# Nanobody design against a PemK/MazF family toxin

The target was a PemK/MazF family toxin from a type II toxin-antitoxin system of Euryarchaeota.

Target sequence: MPKQGEIWTAPFPYFDDRGKLTFKIRPTLIVSNDEFNDNALDVIICQISRFEYERILKLPSKMRSKIKIITNNDLDPNTSGKLRNISIIKPYKLFSISKDKLNNYKFIGKLKPKAMSEISLVLKEVFQTENISSQDTP

Its site included helical residues Y53, E54, I56, L57, R64 and K114, strand residues K68 and I69, and loop residues F51, I67, N85 and I86.

Starting nanobody, numbered sequentially rather than by an antibody scheme: QVQLQESGGGLVQAGGSLRLSCAASGTTSGIVLTGWYRQAPGKERELVAGILSDGTTRYADSVKSRFTISRDNAKNTVYLQMNSLKPEDTAVYYCAALSRRNPGIVYWGQGTQVTVSS

The two are predicted to dock like this:
């Protein structure tokens, strides 16, 4: 049963240099909470990629503030898998995948609770879930 | 807050060597990337070499066999050893750092001039 904070390989969509939609198997982070994960056919994943010098510094400052840079020290030490030592989580790059399909791919590990909480905070900020209150409108 | 101070620039003849230093101070524990960039007059700033906190290095193609980036963790200092210098290496060299603590900010030094005479 896939759980929030777990990292699995999975097919993840991207647009190539010519704008064509394609898929690549890569590490992904399950960001949907476990109530959702236990009851839905799908889980919601976000992209994990390698740290690339030129790409990171070309991001606008506001978008760079939304990524999370992780190392293997951010993984639960009781897991047996590894990522590249320095990786990037982009919480805003989301995709929904069925649990049946995800089960065909490889479990890598699980984020420590602190790292997962930081990801959840970025998602909350991107969706403005707390700043959409009746106090902000007449 | 991270502060970067470059040193080691100067005038050197073609074929010579220089070693640049980038000393980091302040909240340095979260630095994941330190790199050297250069900018010649009228050109865009370009990556010369970079080093990740895990020791992985990257070089521009134009410098691969001639330049070496290294780090001394005890001194919080990154070095760029520049050998076989050419006039086209003439530029202001900047140190830059990225911290995982605040990835929205890239920290830059003031720059150090390297001039290679023919």
């Amino acid at each position: 049963m896939p759980k929030q904070g777990e990292i699995w390989t999975a097919p993840f969509p991207y647009f190539d240099d010519r704008g064509k939609l394609t898929f690549k198997i890569r590490p992904t982070l399950i960001v949907s909470n476990d109530e959702f994960n236990d009851n839905a056919l799908d889980v919601i994943i976000c992209q994990i990629s390698r740290f690339e010098y030129e790409r990171i510094l070309k991001l606008p400052s506001k978008m760079r503030s939304k990524i999370k840079i992780i190392t293997n020290n951010d993984l639960d030490p009781n897991t047996s898998g590894k990522l590249r030592n320095i990786s990037i989580i982009k919480p805003y790059k989301l995709f929904s995948i069925s649990k049946d399909k995800l089960n065909n791919y490889k479990f890598i590990g699980k984020l420590k609770p602190k790292a997962m909480s930081e990801i959840s905070l970025v998602l909350k900020e991107v969706f403005q879930t707390e700043n959409i209150s009746s106090q902000d409108t007449p | 807050q991270v502060q970067l101070q470059e040193s080691g620039g100067g005038l050197v003849q073609a074929g010579g060597s220089l070693r640049l230093s980038c000393a980091a101070s302040g909240t340095t524990s979260g630095i994941v990337l330190t790199g050297w960039y250069r900018q010649a007059p009228g050109k865009e700033r370009e990556l010369v070499a970079g080093i990740l906190s895990d020791g992985t290095t990257r070089y521009a193609d134009s410098v691969k066999s001639r330049f070496t980036i290294s780090r001394d963790n005890a001194k919080n200092t990154v070095y760029l050893q520049m050998n076989s210098l050419k006039p086209e290496d003439t530029a202001v060299y900047y140190c830059a750092a990225l911290s995982r603590r605040n990835p929205g900010i890239v920290y830059w030094g003031q720059g150090t001039q390297v001039t290679v005479s023919s």

Nothing was tested at the bench: all structures and changes in binding were computed. Each variant was made from, and compared with, the best design so far, called the working design.

## CDR2 and the CDR3 proline

The variant I51F/L52V/P103S had much lower predicted affinity. Binder I51 and L52 had made backbone hydrogen bonds to target Y53, L52 had packed against target F51, Y53 and I86, and P103 had rested on target R64. The variant could not be placed reliably, so its contacts were unknown.

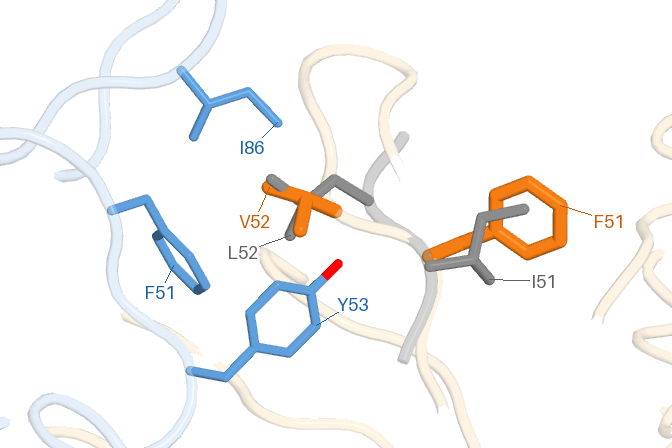
I51F and L52V overlaid on the earlier pose near target F51, Y53 and I86, with old side chains gray, new ones orange and target residues blue. These views use one predicted model apiece and draw its polar contacts as dashes; some don't hold up in repeat predictions, and the text doesn't count them.

Predicted affinity also fell steeply with G50E/P103K, which lacked a trustworthy pose. Binder G50 had bonded through its backbone to target Y53. Glutamate may have crowded that spot, and lysine may have been repelled by target R64.

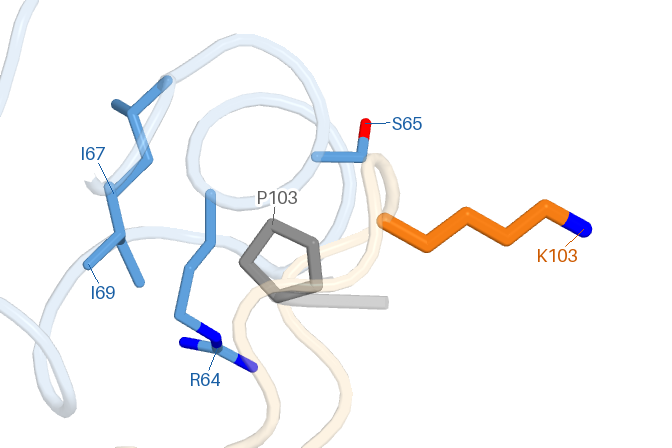
P103K overlaid on the earlier pose near target R64, I67 and I69.

D54T/T56R/P103W lowered predicted affinity sharply. Binder D54 had touched target N85 and I86, and the T56 backbone had bonded to target Y53. Two replacements added considerable bulk, but the uncertain pose left the cause open.

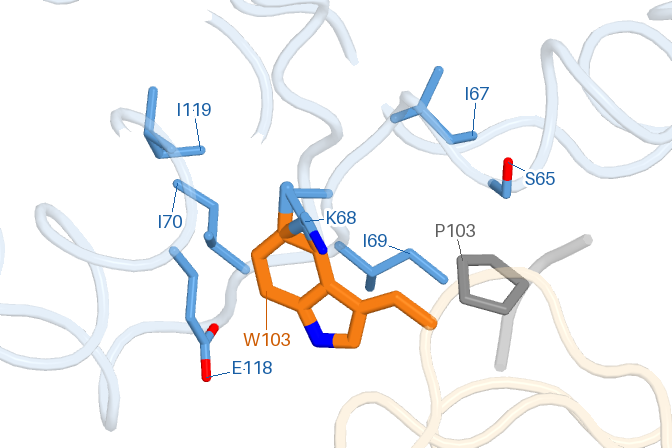
P103W near target I67, K68, I69 and E118.

For R100L/P103I, predicted affinity was far lower, again without a dependable pose. Binder R100 had formed a salt bridge with target D74 and a hydrogen bond to the target I69 backbone. Leucine's side chain could supply neither.

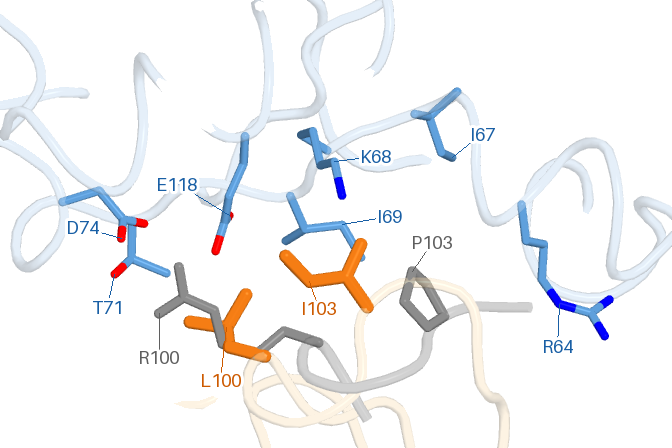
R100L and P103I near target R64, I69 and D74.

D54N/P103A gave lower predicted affinity. Binder N54 kept target I86 but lost N85, A103 kept the backbone bond to target R64 without proline's packing, and V32 left target F51. Every variant so far had replaced P103, suggesting that its rigid ring mattered, though it never changed alone.

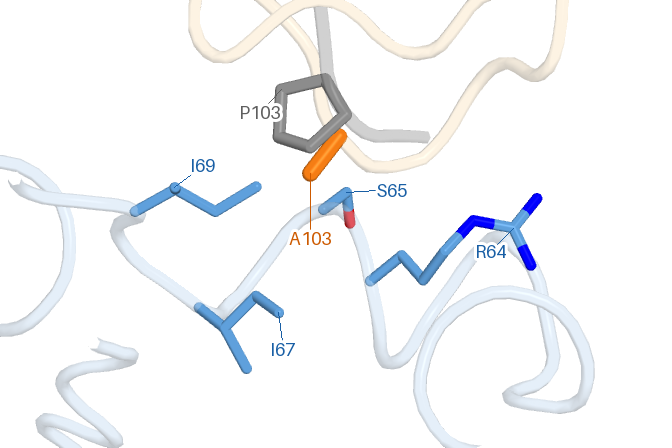
P103A near target R64, I67 and I69.

## The aromatic patch and nearby loops

With L33F/T56K, predicted affinity was higher, and this became the working design. Binder F33 met the same target residues as leucine had, F51, Y53 and L57, perhaps fitting the aromatic pair better. K56 exchanged a backbone bond to target Y53 for a hydrogen bond to target N85, and framework L47 gained contact with target E54. Either mutation could have been responsible.

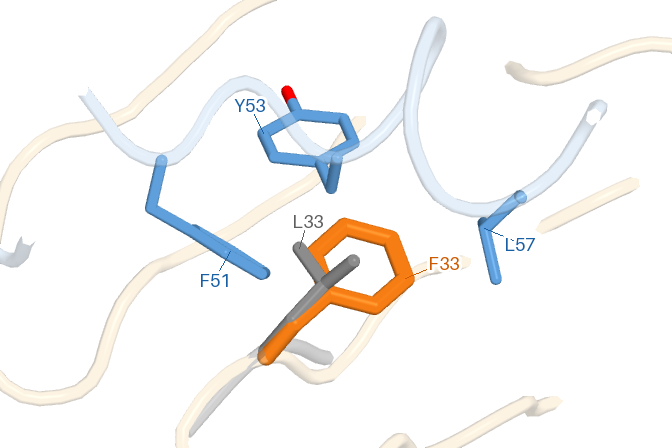
L33F beside target F51, Y53 and L57.

F33I/D54S/K56N brought a large drop in predicted affinity and no credible pose. It removed the ring lying against target F51 and Y53 and shortened the side chains that had reached target I86 and N85.

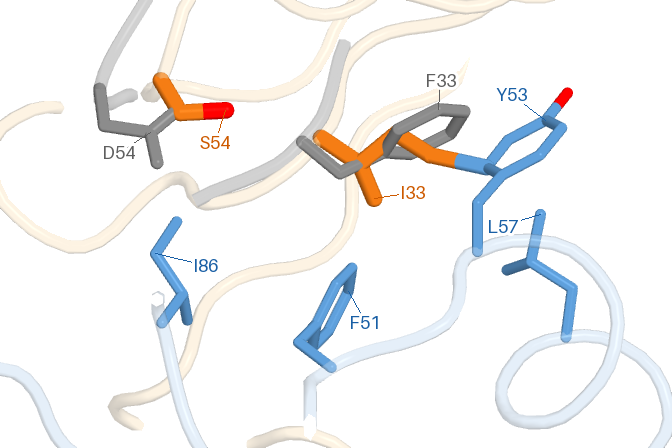
F33I and D54S near target F51, Y53, L57 and I86.

Predicted affinity was essentially unchanged by L98I/N102G, which was not kept. Binder L98 had touched only target F51, whereas isoleucine also reached Y53, I56 and L57. Position 102 made no lasting contact either way. Losses may have offset the gain, including those of binder F33 with target L57 and binder D54 with target I86.

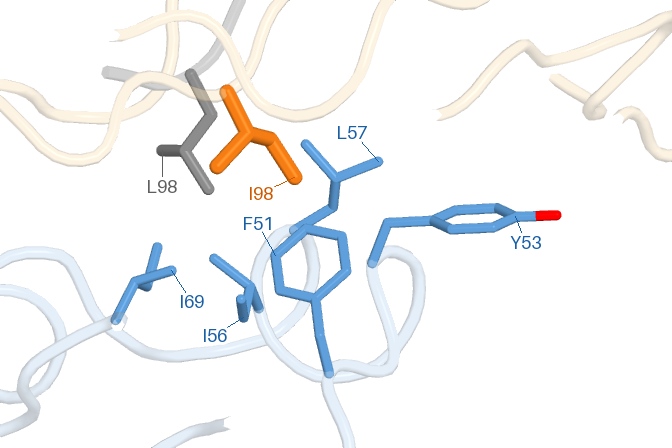
L98I among target F51, Y53, I56 and L57.

S99E/N102G had far lower predicted affinity. Neither position had held the target steadily, and G102 now only grazed target S65 and K68. The effect seemed indirect: binder L52 lost its packing on target Y53, and R58 its salt bridge with target E54. Since N102G also appeared in the preceding neutral variant, S99E was the likelier cause.

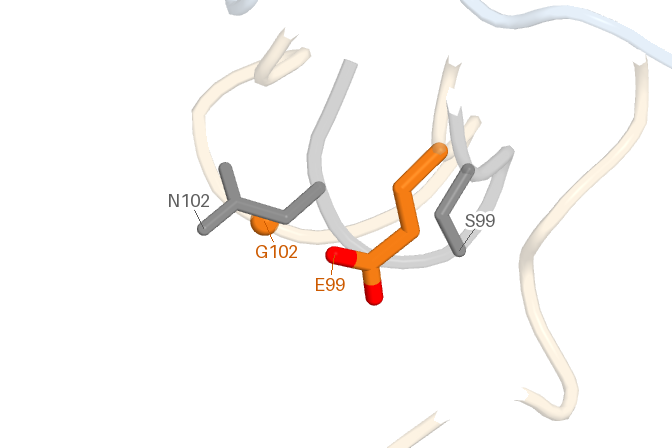
S99E and N102G, with no target residue close enough to draw.

L52N/R100T reduced predicted affinity. Polar N52 retained target F51 but lost Y53, consistent with a need for hydrophobic packing there. T100 still touched target I69, but gave up arginine's hydrogen bond and its salt bridge to target D74.

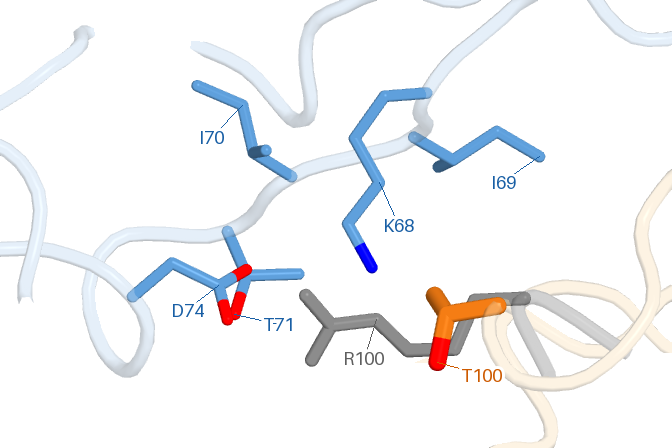
R100T near target K68, I69 and D74.

Much lower predicted affinity followed L52F/R58D. Binder F52 touched target F51 and I86 but no longer Y53. R58 had packed on target Y53 and paired with E54, whereas aspartate made no stable contact and may have been repelled by that glutamate.

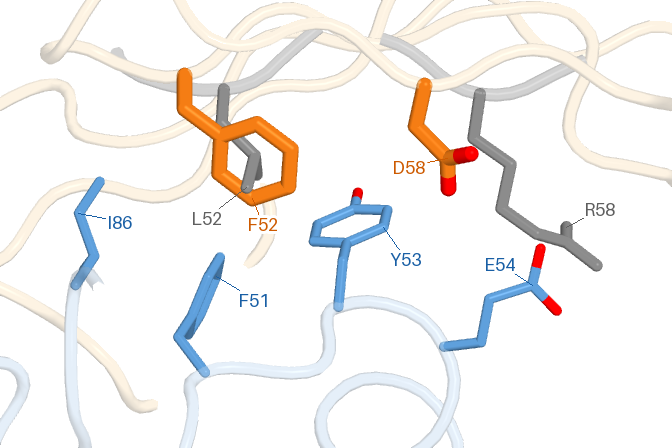
L52F and R58D near target F51, Y53, E54 and I86.

F33H/D54E/P103A likewise came out far lower in predicted affinity. The more polar H33 kept the target's aromatic pair but lost L57. E54 on the binder still touched target I86, while A103 shifted its packing from target R64 toward I69. Binder L52 also lost target Y53, and K56 its bond to target N85.

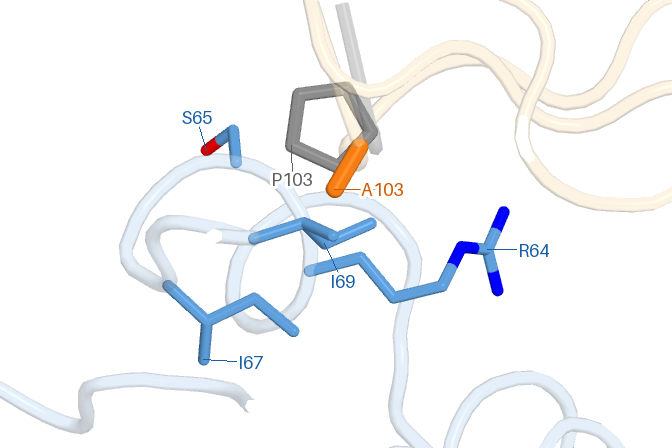
P103A beside target R64, I67 and I69.

Predicted affinity went down with F33W/D54M. Both new residues kept their predecessors' partners: target F51, Y53 and L57 for W33, and I86 for M54. The added bulk may have displaced neighbors, since binder L52 lost target Y53 and K56 lost target N85.

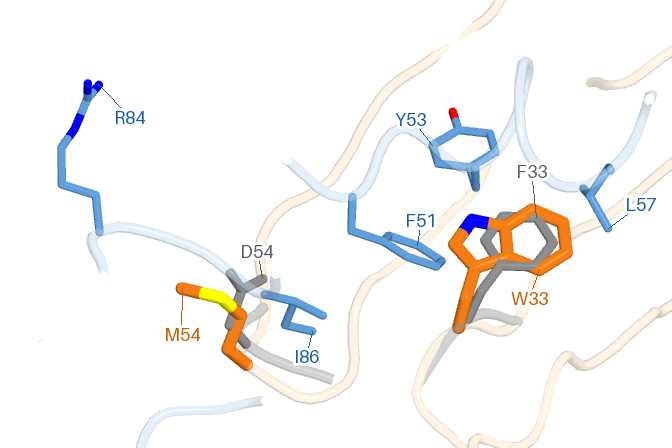
F33W and D54M near target F51, Y53, L57 and I86.

## CDR3 packing and the surrounding charges

L98I/R100S/G104P raised predicted affinity and became the working design. Binder I98 again spread from target F51 to Y53, I56 and L57. S100 kept target I69, giving up the D74 salt bridge but also removing a positive charge near target K68. Where glycine had offered only backbone bonds, P104 packed on target R64, I67 and I69, and may have stiffened the loop.

Framework Y37 gained a hydrogen bond to target E54 as binder R58 lost its salt bridge there. L98I had brought no gain alongside N102G, so its contribution remained uncertain.

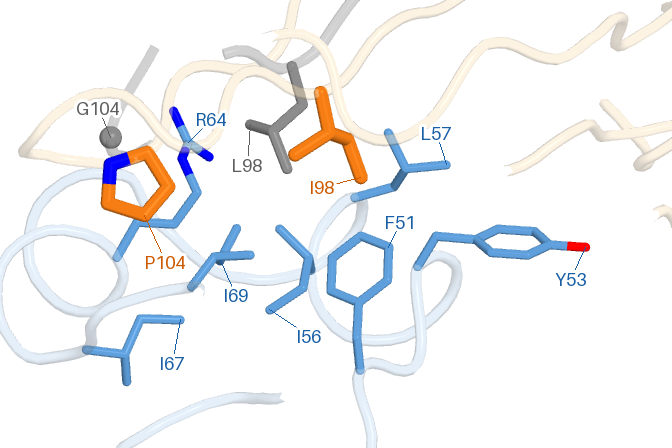
L98I and G104P near target F51, Y53, L57, R64 and I69.

With R58K/I98F, predicted affinity was much lower. Binder R58 had by now been sitting near the like-charged target R50; lysine kept that charge and only brushed target Y53. F98 gained target I69 but lost Y53, as did binder L52, suggesting that the ring was too large.

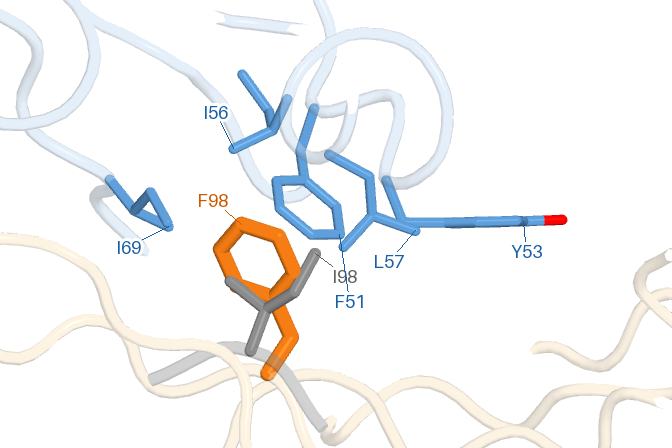
I98F among target F51, Y53, I56, L57 and I69.

F33V/D54T/R58F cut predicted affinity substantially. Binder V33 and T54 kept their partners, and F58 gained packing on target Y53. The smaller valine may have let that tyrosine shift, since it bonded to the binder's G35 and A96 backbones and parted from L52. Binder Y37 also lost its bond to target E54.

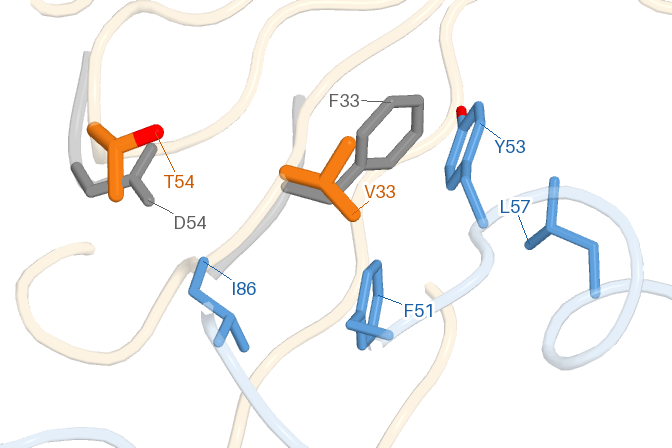
F33V and D54T near target F51, Y53 and I86.

Predicted affinity was higher for R58N/R101D/N102G/V106I, which became the working design. Binder N58 removed the positive charge near target R50 and hydrogen-bonded to target Y53. R101 had lacked a steady partner, whereas D101 formed a salt bridge with target K114. G102 loosened contact with target E118, and I106 packed on target L57 and R64 as valine had. Better charge matching was a plausible explanation, though no mutation was isolated.

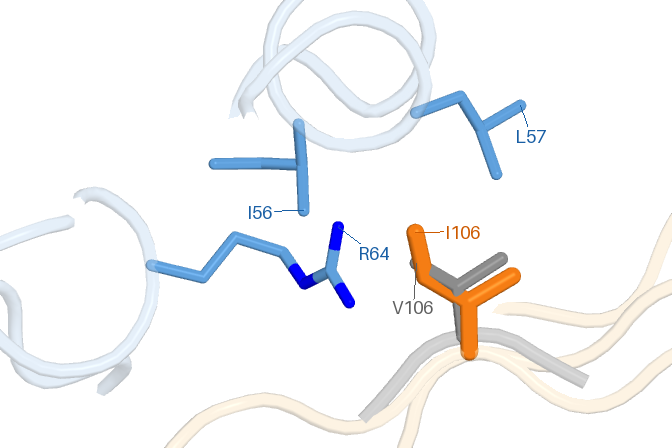
V106I beside target I56, L57 and R64.

V32F/F33V/L52Y left predicted affinity far lower. Binder F32 added target I86 to valine's partners, F51 and I69, and V33 still touched the aromatic pair. However, Y52 lost target Y53, as phenylalanine had there, and the bonds from binder Y37 to target E54 and K56 to target N85 disappeared.

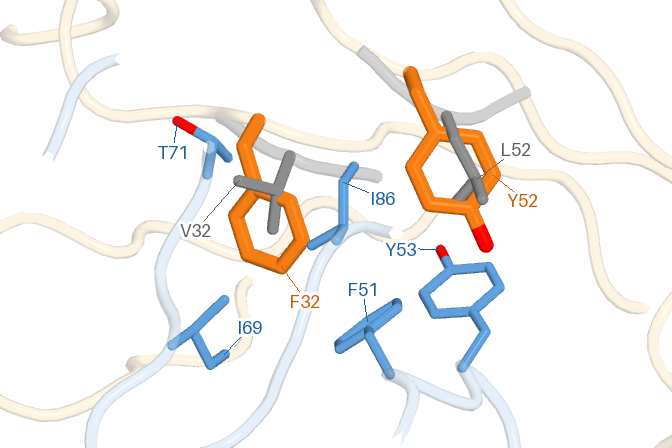
V32F and L52Y near target F51, Y53, I69 and I86.

## What the target asks of a binder

The best design combined L33F/T56K, L98I/R100S/G104P and R58N/R101D/N102G/V106I. It had a confidently modelled interface and far higher predicted affinity than the start.

Final sequence: QVQLQESGGGLVQAGGSLRLSCAASGTTSGIVFTGWYRQAPGKERELVAGILSDGKTNYADSVKSRFTISRDNAKNTVYLQMNSLKPEDTAVYYCAAISSDGPPIIYWGQGTQVTVSS

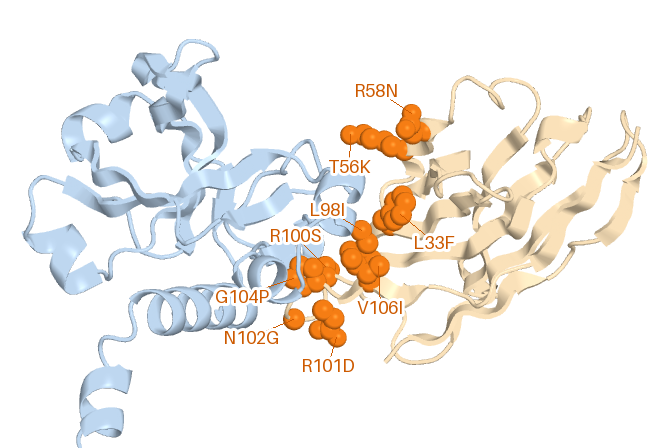
The final complex, with the target pale blue, the binder pale orange and side chains differing from the start as orange spheres.

The predictions favored closely fitted hydrophobic side chains around target F51 and Y53: phenylalanine at binder position 33, leucine at 52 and isoleucine at 98. In CDR3 they favored prolines at 103 and 104, the latter against target I67 and I69, and an aliphatic residue at 106 against target L57 and R64.

Around this core, the favored binder had K56 bonding to target N85, neutral N58 to Y53, framework Y37 to E54 and acidic D101 to K114, with a small, uncharged S100 near target K68.

Because mutations always came in groups, the cautions were inferences too. The predictions argued against replacing binder P103 or D54, putting rings at 52 or 98, and making position 33 smaller, larger or more polar than phenylalanine. The most consistent warning sign was loss of packing between binder position 52 and target Y53, which accompanied lower predicted affinity even when new contacts formed elsewhere.